# Designing a nanobody against a cytochrome c domain-containing protein

The site on this cytochrome c domain-containing protein is a stretch of helix and loop rich in acidic side chains, with an arginine and a small patch of aromatic and other nonpolar groups among them. Charged groups are comfortable in water, so a binder that covers them must make up for the water it displaces. Everything said here about structures and binding comes from computation, not measurement.

Target sequence: MKLFARTAFAAALLGSASFAGSIAPSDVQFGESGEIQASLTGVAGDAANGRKLFMNRKKGNCLACHVNTEMSEQTFHGEVGPELDGVADRYETEGLRGILVNSKMMFEGTIMPAFYKDAGYNRTLKKFIGKTILEAQEVEDVLAYLLTLKE

Starting binder, a 124-residue nanobody: QVQLVESGGGLVQTGDSLRLSCAASGRTFGFYAMGWFRQAPGKERELVAAIGIGKGKTYYADFAKGRFTISRDNAKNMLYLRMSSLKPEDTAVYYCAATNNMRDYLSEEKYKYWGQGTQVTVSS

Here is the predicted structure of the unmutated complex.
Amino acid sequence: MKLFARTAFAAALLGSASFAGSIAPSDVQFGESGEIQASLTGVAGDAANGRKLFMNRKKGNCLACHVNTEMSEQTFHGEVGPELDGVADRYETEGLRGILVNSKMMFEGTIMPAFYKDAGYNRTLKKFIGKTILEAQEVEDVLAYLLTLKE
Amino acid sequence: QVQLVESGGGLVQTGDSLRLSCAASGRTFGFYAMGWFRQAPGKERELVAAIGIGKGKTYYADFAKGRFTISRDNAKNMLYLRMSSLKPEDTAVYYCAATNNMRDYLSEEKYKYWGQGTQVTVSS
């Protein structure tokens, strides 16, 4: 059916849905306080992979600034940012998603990077054109890991 | 850590306006939800108003709605409470407080950092 062919073409646009369908960085909808209601992918995060991404120096690199006692096997935890122990008891899922995607939408003046933003990276410009630090599912994986960090 | 110091209290008359200020020290003021609490003699301390992070959703106790305005200036590390149409019942020590709990910044027990308080006295 021609309509299916066009639907498949629109699905190719999709980026969205079905997709594979990640919400593109420019399409992310932030609430008034910087929260994000919708999953970026519609696929549950993998907390084990999120844990790996959290400490990966080319991805989350979160230990550079945050103490996280669940990762006591890692020897260096920076203290520039707040400790993450118990963070799941202090923030809703939607708040943590917003912080990971672009913390500047929640915390004016923060130095925490926007992990899911493909514009405005100025440091080594060319290598980030059209890319984010974390992919959409990687954000959801780190989020799933963060949600395990309870008192 | 954050340290909080209130100012702007004093003796005023019924119907007057007054602005309380709270100066925060520490680089992390913008990471906290903030509240104003008050305690009248012989009464329990009660929430007056609270404000979230960022553009900050505000909350007001019923007695404060329409008369009091909470606001924050993250660049100056300041929290404010503008009080208008003051009544003798508003006489209390007013406290500035901060919490890192974004799930609940309306409950007093979530507030870990407190100022010393500033006295507001509203005469008849």

Residues are numbered sequentially along each chain, not by an antibody scheme. At the start, the binder's Phe31 in CDR1 rests on target Phe107, and its Ile53 in CDR2 on target Met106 and Phe107, while CDR3 lies along target residues Ala88 to Glu92. Each candidate is made from, and compared with, the best design so far, called the template. All edits are to the binder.

1. Ile53Trp with Arg103Phe lowers predicted affinity. In the template, Arg103 lies against target Asp89 through Glu92, hydrogen bonds to the backbone of Ala88 and Tyr91, and forms a salt bridge with Glu92. A phenylalanine side chain can make none of these polar bonds, and tryptophan may crowd target Met106 and Phe107. Either edit could be responsible, and the candidate has no reliable pose to inspect.

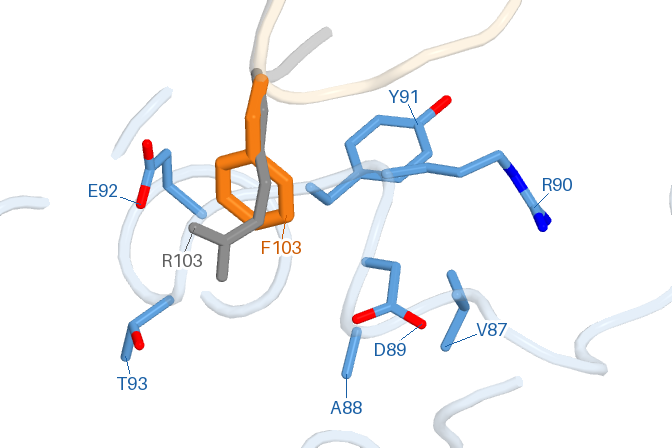
Arg103Phe is overlaid on the template's pose near target Ala88 to Glu92, with the old side chain gray, the new one orange and target residues blue. The close-ups each come from a single predicted structure, whose polar contacts are dashed; the text follows the consensus of the predictions, so the two can differ.

2. Phe31Asn and Asn101Val leave predicted affinity about the same, and the template stays. Position 31 trades its packing on target Phe107 for glancing contact with Pro82, Tyr91 and Phe107. In CDR3, valine only grazes target Asp89 and Arg90, as asparagine does. The ring at 31 seems dispensable, unless the two edits offset each other.

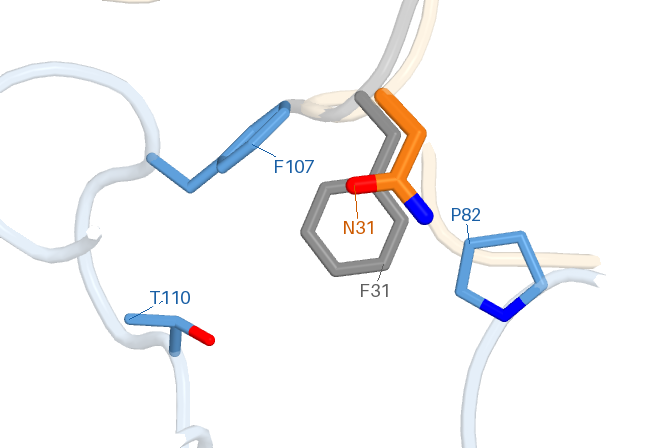
Phe31Asn is shown with target Pro82, Phe107 and Thr110.

3. Gly30Asn plus Asn101Lys is predicted to impair binding. Both original residues are peripheral: Gly30 in CDR1 brushes target Phe107, and Asn101 brushes target Asp89 and Arg90. Lysine might be repelled by that arginine, or CDR1 might need glycine's flexibility, but the candidate cannot be placed with confidence, and such light contacts do not explain the loss.

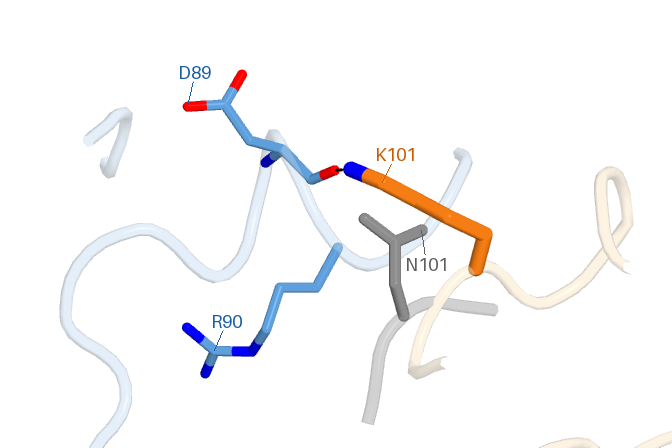
Asn101Lys appears beside target Asp89 and Arg90.

4. With Lys57Val and Asn100Trp, predicted affinity is lower. The template's Lys57 in CDR2 just reaches target Ser33, while its Asn100 in CDR3 sits against target Arg90. One edit removes a positive charge near an acidic surface and the other adds a large ring. No dependable pose emerges, and their effects cannot be separated.

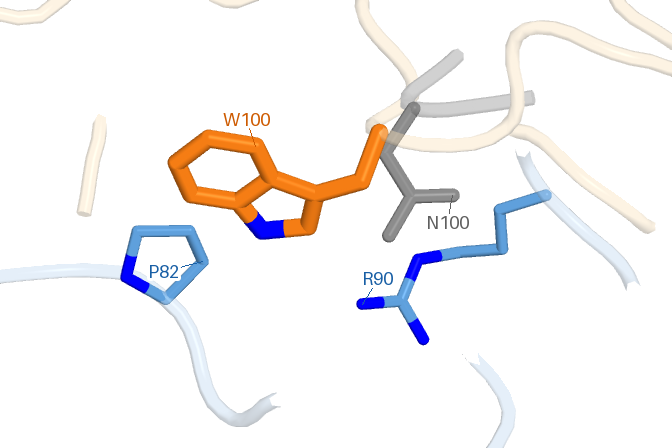
Asn100Trp is drawn with target Pro82 and Arg90.

5. Met102Ile and Arg103Gly together are predicted to impair binding. In the template, both residues hydrogen bond through their backbones to the backbone of target Arg90, and Met102 leans on target Tyr91. Glycine removes an extensively engaged side chain and loosens the loop, while branched isoleucine may alter its shape. Either could disturb the backbone pairing, although the new binding geometry is uncertain.

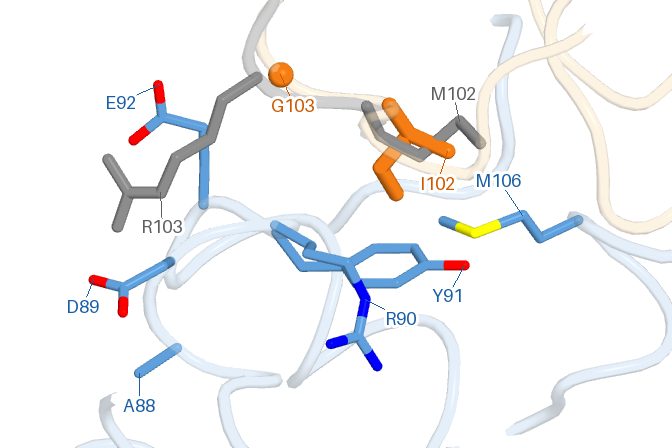
Arg103Gly and Met102Ile are overlaid on the template's pose near target Arg90, Tyr91, Glu92 and Met106.

6. Gly54Ala with Asn101Tyr is predicted to improve binding, and this candidate becomes the template. Where asparagine hardly meets target Asp89 and Arg90, tyrosine packs against both and hydrogen bonds to target Glu151. A broad ring with a polar tip suits such a charged surface. In CDR2, position 54 loses a faint contact with target Met106 and gains no steady partner, so tyrosine is the likelier contributor, though it is not tested alone.

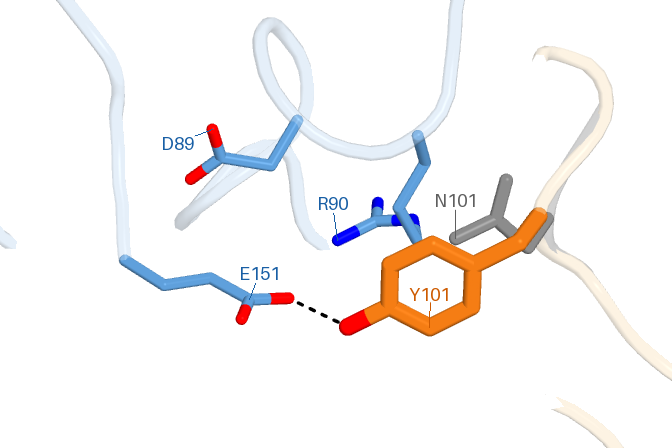
Asn101Tyr is shown among target Asp89, Arg90 and Glu151.

7. After Tyr101Ser and Arg103Asp, predicted affinity is far lower. Serine is probably too short to reproduce tyrosine's packing or its bond to target Glu151. The template's Arg103 still runs along target Asp89 to Glu92, so aspartate would put negative charge near two carboxylates. Lost packing and repulsion are both plausible, and no clear pose is found.

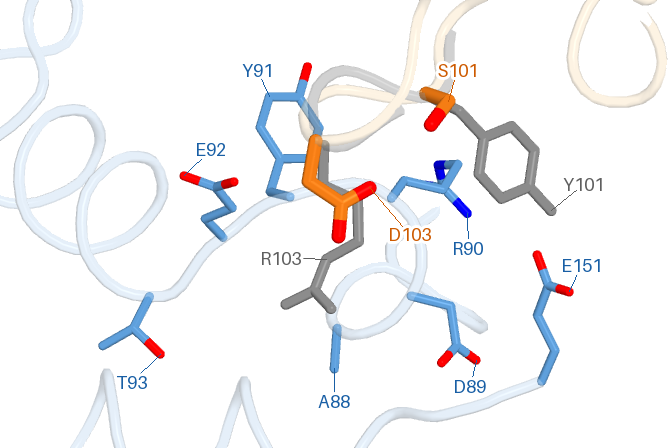
Arg103Asp and Tyr101Ser are superposed on the template's pose beside target Asp89, Arg90, Glu92 and Glu151.

8. Ala54Pro and Arg103Gly are predicted to impair binding severely. Ala54 has no steady target contact to lose, although proline could distort CDR2. Glycine at 103 gives up the side chain that lies along the target and bonds to its Tyr91 backbone. As in candidate 5, the binder's placement becomes uncertain, which casts suspicion on the shared edit.

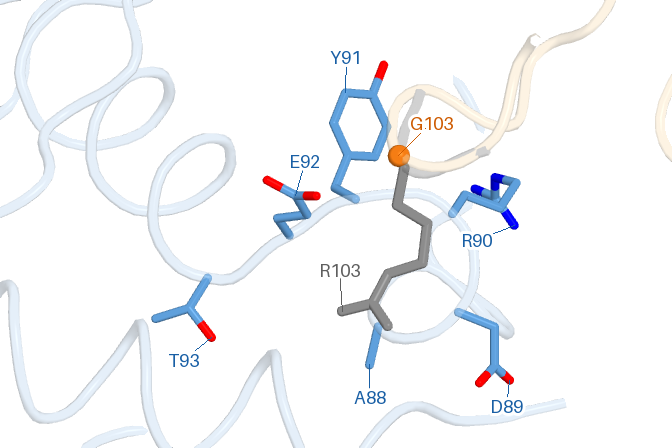
Arg103Gly is laid onto the template's pose along target Ala88 to Thr93.

9. Pairing Lys57Arg with Arg103Phe gives much lower predicted affinity. The first edit keeps the charge at a position that only skims target Ser33. The second puts a nonpolar ring where arginine lies between target Asp89 and Glu92. Without a trustworthy pose this is inference, but bulk alone seems insufficient at 103.

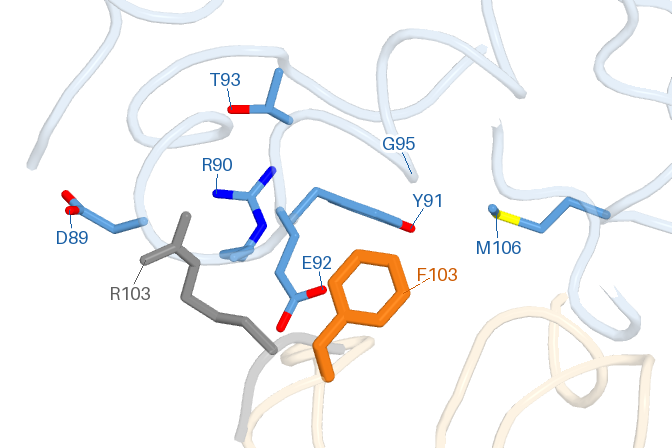
Arg103Phe is overlaid on the template's pose with target Asp89 to Thr93, Gly95 and Met106.

10. Phe31Met with Arg103Val is predicted to impair binding. Methionine could in principle preserve the nonpolar contact with target Phe107, whereas valine lacks the reach and charge that arginine brings to target Asp89 through Glu92. The model settles on no firm arrangement, but the tolerance of position 31 in candidate 2 makes valine the likelier cause.

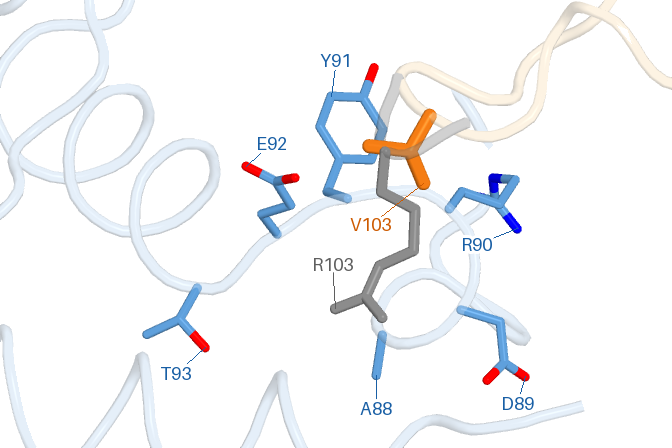
Arg103Val appears alongside target Ala88 to Thr93.

11. Asn100Trp and Arg103Lys raise predicted affinity, and both pass into the template. Tryptophan keeps the contact with target Arg90 and extends to Glu83. Lysine preserves packing on target Asp89, Arg90 and Glu92 and the backbone pairing with Arg90, while its hydrogen bond goes to the backbone of Ala88 instead of Tyr91. The binder's Tyr101 also gains packing on target Glu151. Lysine, long and positive, apparently fills arginine's role. Since candidate 4 also carries Trp100, the loss there may reflect Lys57Val or the different CDR3 neighbours.

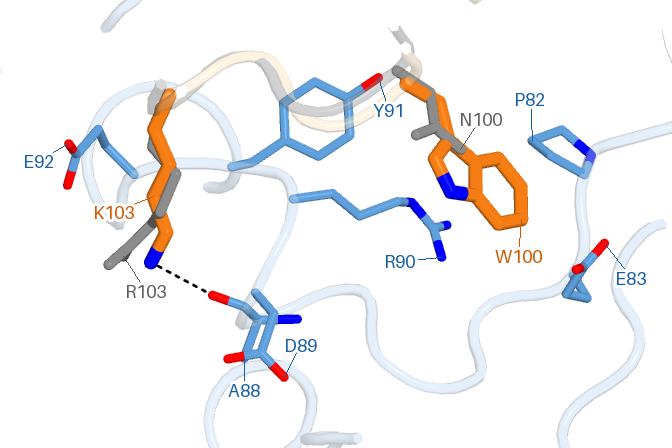
Arg103Lys and Asn100Trp are shown with target Glu83, Ala88, Asp89, Arg90 and Glu92.

12. With Ala54Val and Lys103Ile, predicted affinity is far lower. Ala54 now makes only fleeting contact with target Met106 and Glu108, while Lys103 is closely engaged. Isoleucine has no amino group to bond to the target's Ala88 backbone or complement the nearby acids. That is the more plausible explanation, though no reliable pose is available to rule out crowding by valine.

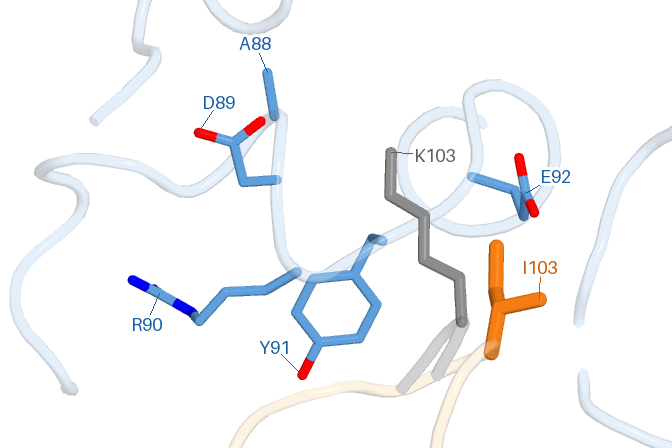
Lys103Ile is superposed on the template's pose near target Ala88 to Glu92.

13. Trp100Asp plus Lys103Asp is predicted to impair binding greatly. The edits remove the ring lying on target Glu83 and Arg90 and the lysine lying by target Asp89 and Glu92. Two short carboxylates would cover less surface and probably repel these acids. The candidate has no well-defined position on the target.

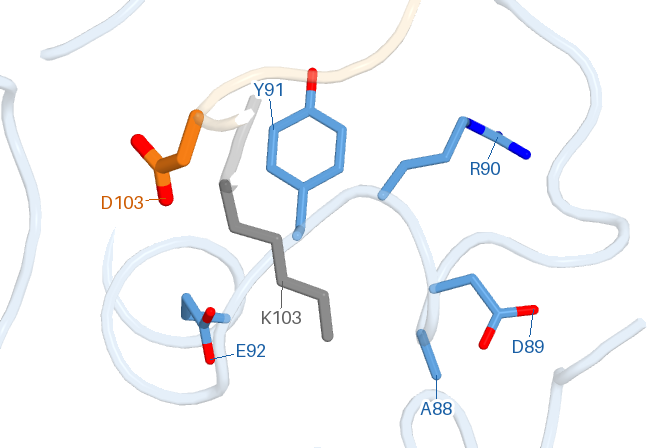
Lys103Asp is drawn beside target Asp89, Arg90, Tyr91 and Glu92.

14. Phe31Leu and Met102Glu make predicted affinity far higher, and the candidate becomes the template. Leucine packs on target Pro82 and Phe107 just as phenylalanine does, and glutamate keeps methionine's backbone bond to target Arg90 and its contact with Tyr91. The gains appear elsewhere: binder Arg27 forms a salt bridge with target Glu83, binder Ile53 meets target Tyr91, and binder Lys57 settles on target Ser33. The nanobody may sit slightly differently, but the edited residues' own contacts do not explain so large a gain, and neither edit can take sole credit.

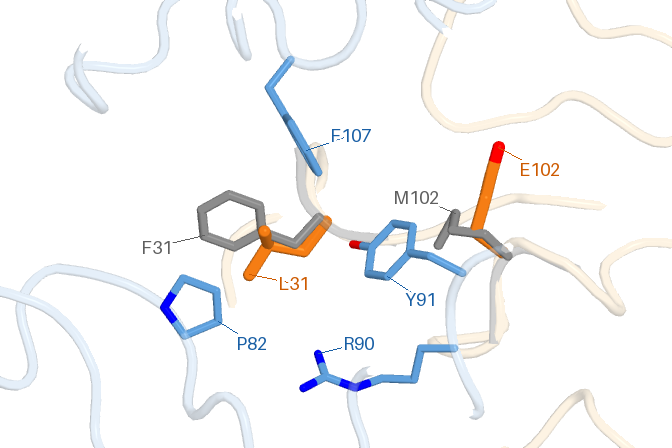
Phe31Leu and Met102Glu are shown with target Pro82, Arg90, Tyr91 and Phe107.

15. Ala54Gly with Lys103Gly sharply lowers predicted affinity. In this template, Ala54 rests on target Ser33, and Lys103 spans target Asp89 to Glu92 while bonding to the Ala88 backbone. Two glycines remove both side chains and make two loops more flexible, which may be why no convincing pose is found.

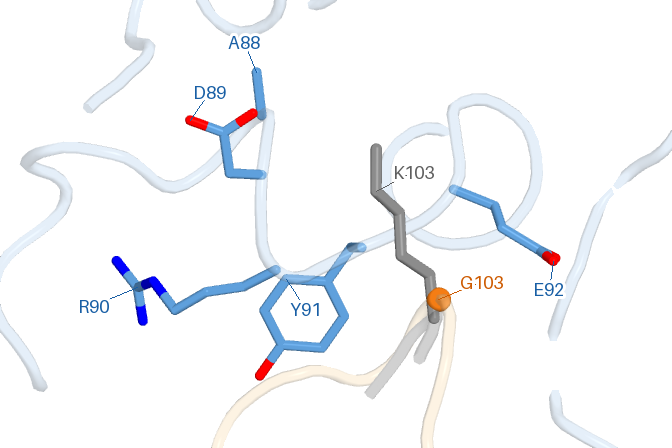
Lys103Gly is laid onto the template's pose beside target Ala88 to Glu92.

16. Tyr101Asp and Lys103Gln are predicted to impair binding by a wide margin. Aspartate replaces the ring that covers target Asp89, Arg90 and Glu151 with a charge that two of them would repel. Glutamine could still donate a hydrogen bond, as lysine does to target Ala88, but it is neutral. The pose is unresolved, and both edits may contribute.

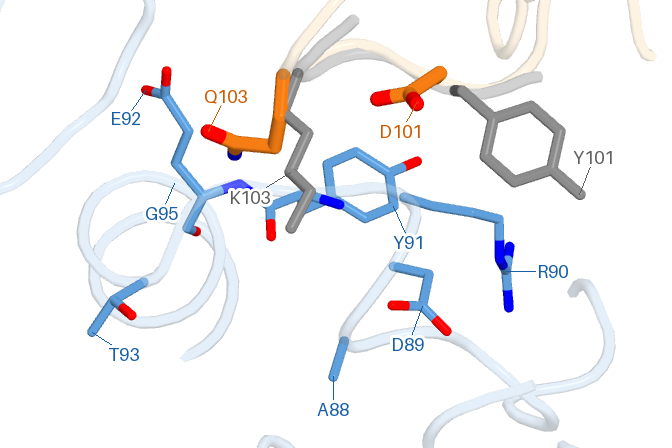
Lys103Gln and Tyr101Asp are overlaid on the template's pose near target Ala88 to Thr93.

17. For Ala54Gln with Lys103Ser, predicted affinity is much lower. Glutamine may be too large for alanine's place against target Ser33. Serine is polar, but it is uncharged and probably too short to reach the target's Ala88 backbone as lysine does. This candidate, too, cannot be reliably positioned.

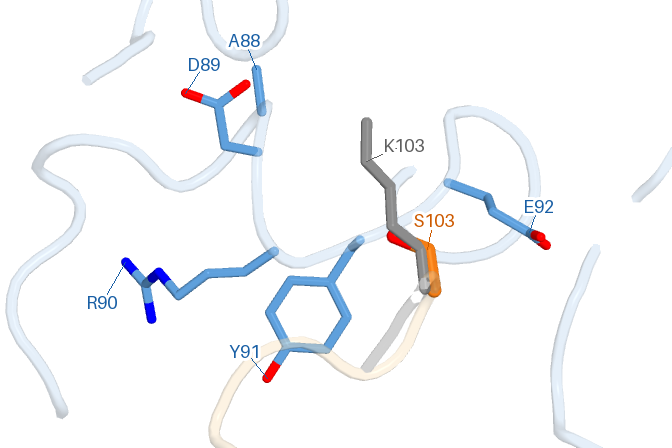
Lys103Ser is superposed on the template's pose along target Ala88 to Glu92.

The best design is candidate 14, which carries Phe31Leu, Gly54Ala, Asn100Trp, Asn101Tyr, Met102Glu and Arg103Lys. Its predicted affinity is far higher than the starting design's, and its interface is modelled with confidence.

Final sequence: QVQLVESGGGLVQTGDSLRLSCAASGRTFGLYAMGWFRQAPGKERELVAAIGIAKGKTYYADFAKGRFTISRDNAKNMLYLRMSSLKPEDTAVYYCAATWYEKDYLSEEKYKYWGQGTQVTVSS

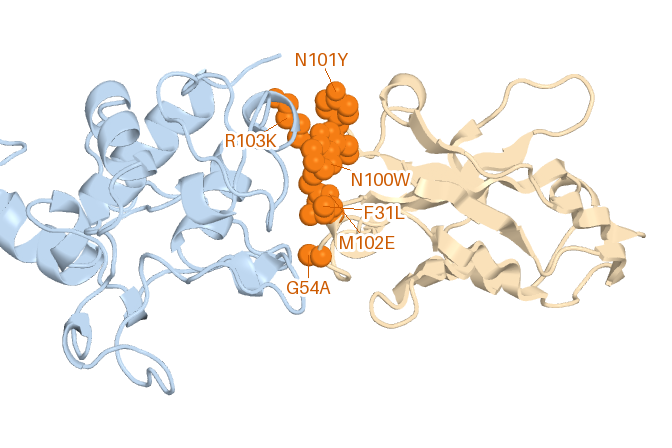
The final complex is shown with the target pale blue, the binder pale orange and the side chains that differ from the start as orange spheres.

The predictions favor a binder whose positions 100 to 103 gather around target Arg90, with the backbones of 102 and 103 bonded to its backbone. At 103 they favor a long, positive side chain, lysine or arginine, that lies by target Asp89 and Glu92 and donates a hydrogen bond to the target backbone. Every candidate with anything else there has lower predicted affinity, though each also carries a second edit. Aromatic residues with polar groups appear to suit 100 and 101: tryptophan covers target Pro82, Glu83 and Arg90, and tyrosine reaches target Glu151. At 102, both methionine and glutamate lie on target Tyr91, with glutamate in the best design.

Around this core, the favored design sets nonpolar Leu31 and Ile53 against the target's Pro82, Tyr91, Met106 and Phe107, and rests Ala54 and Lys57 on target Ser33. Binder Arg27 and Lys55 form salt bridges with target Glu83 and Glu108, respectively, and the binder's framework Asn74 also hydrogen bonds to Glu108, although no edit tests these three positions. The predictions argue most consistently against short, nonpolar or acidic residues at 103, and more tentatively against aspartate at 100 or 101. Glu102 suggests that even against this acidic site, charge is best judged one position at a time.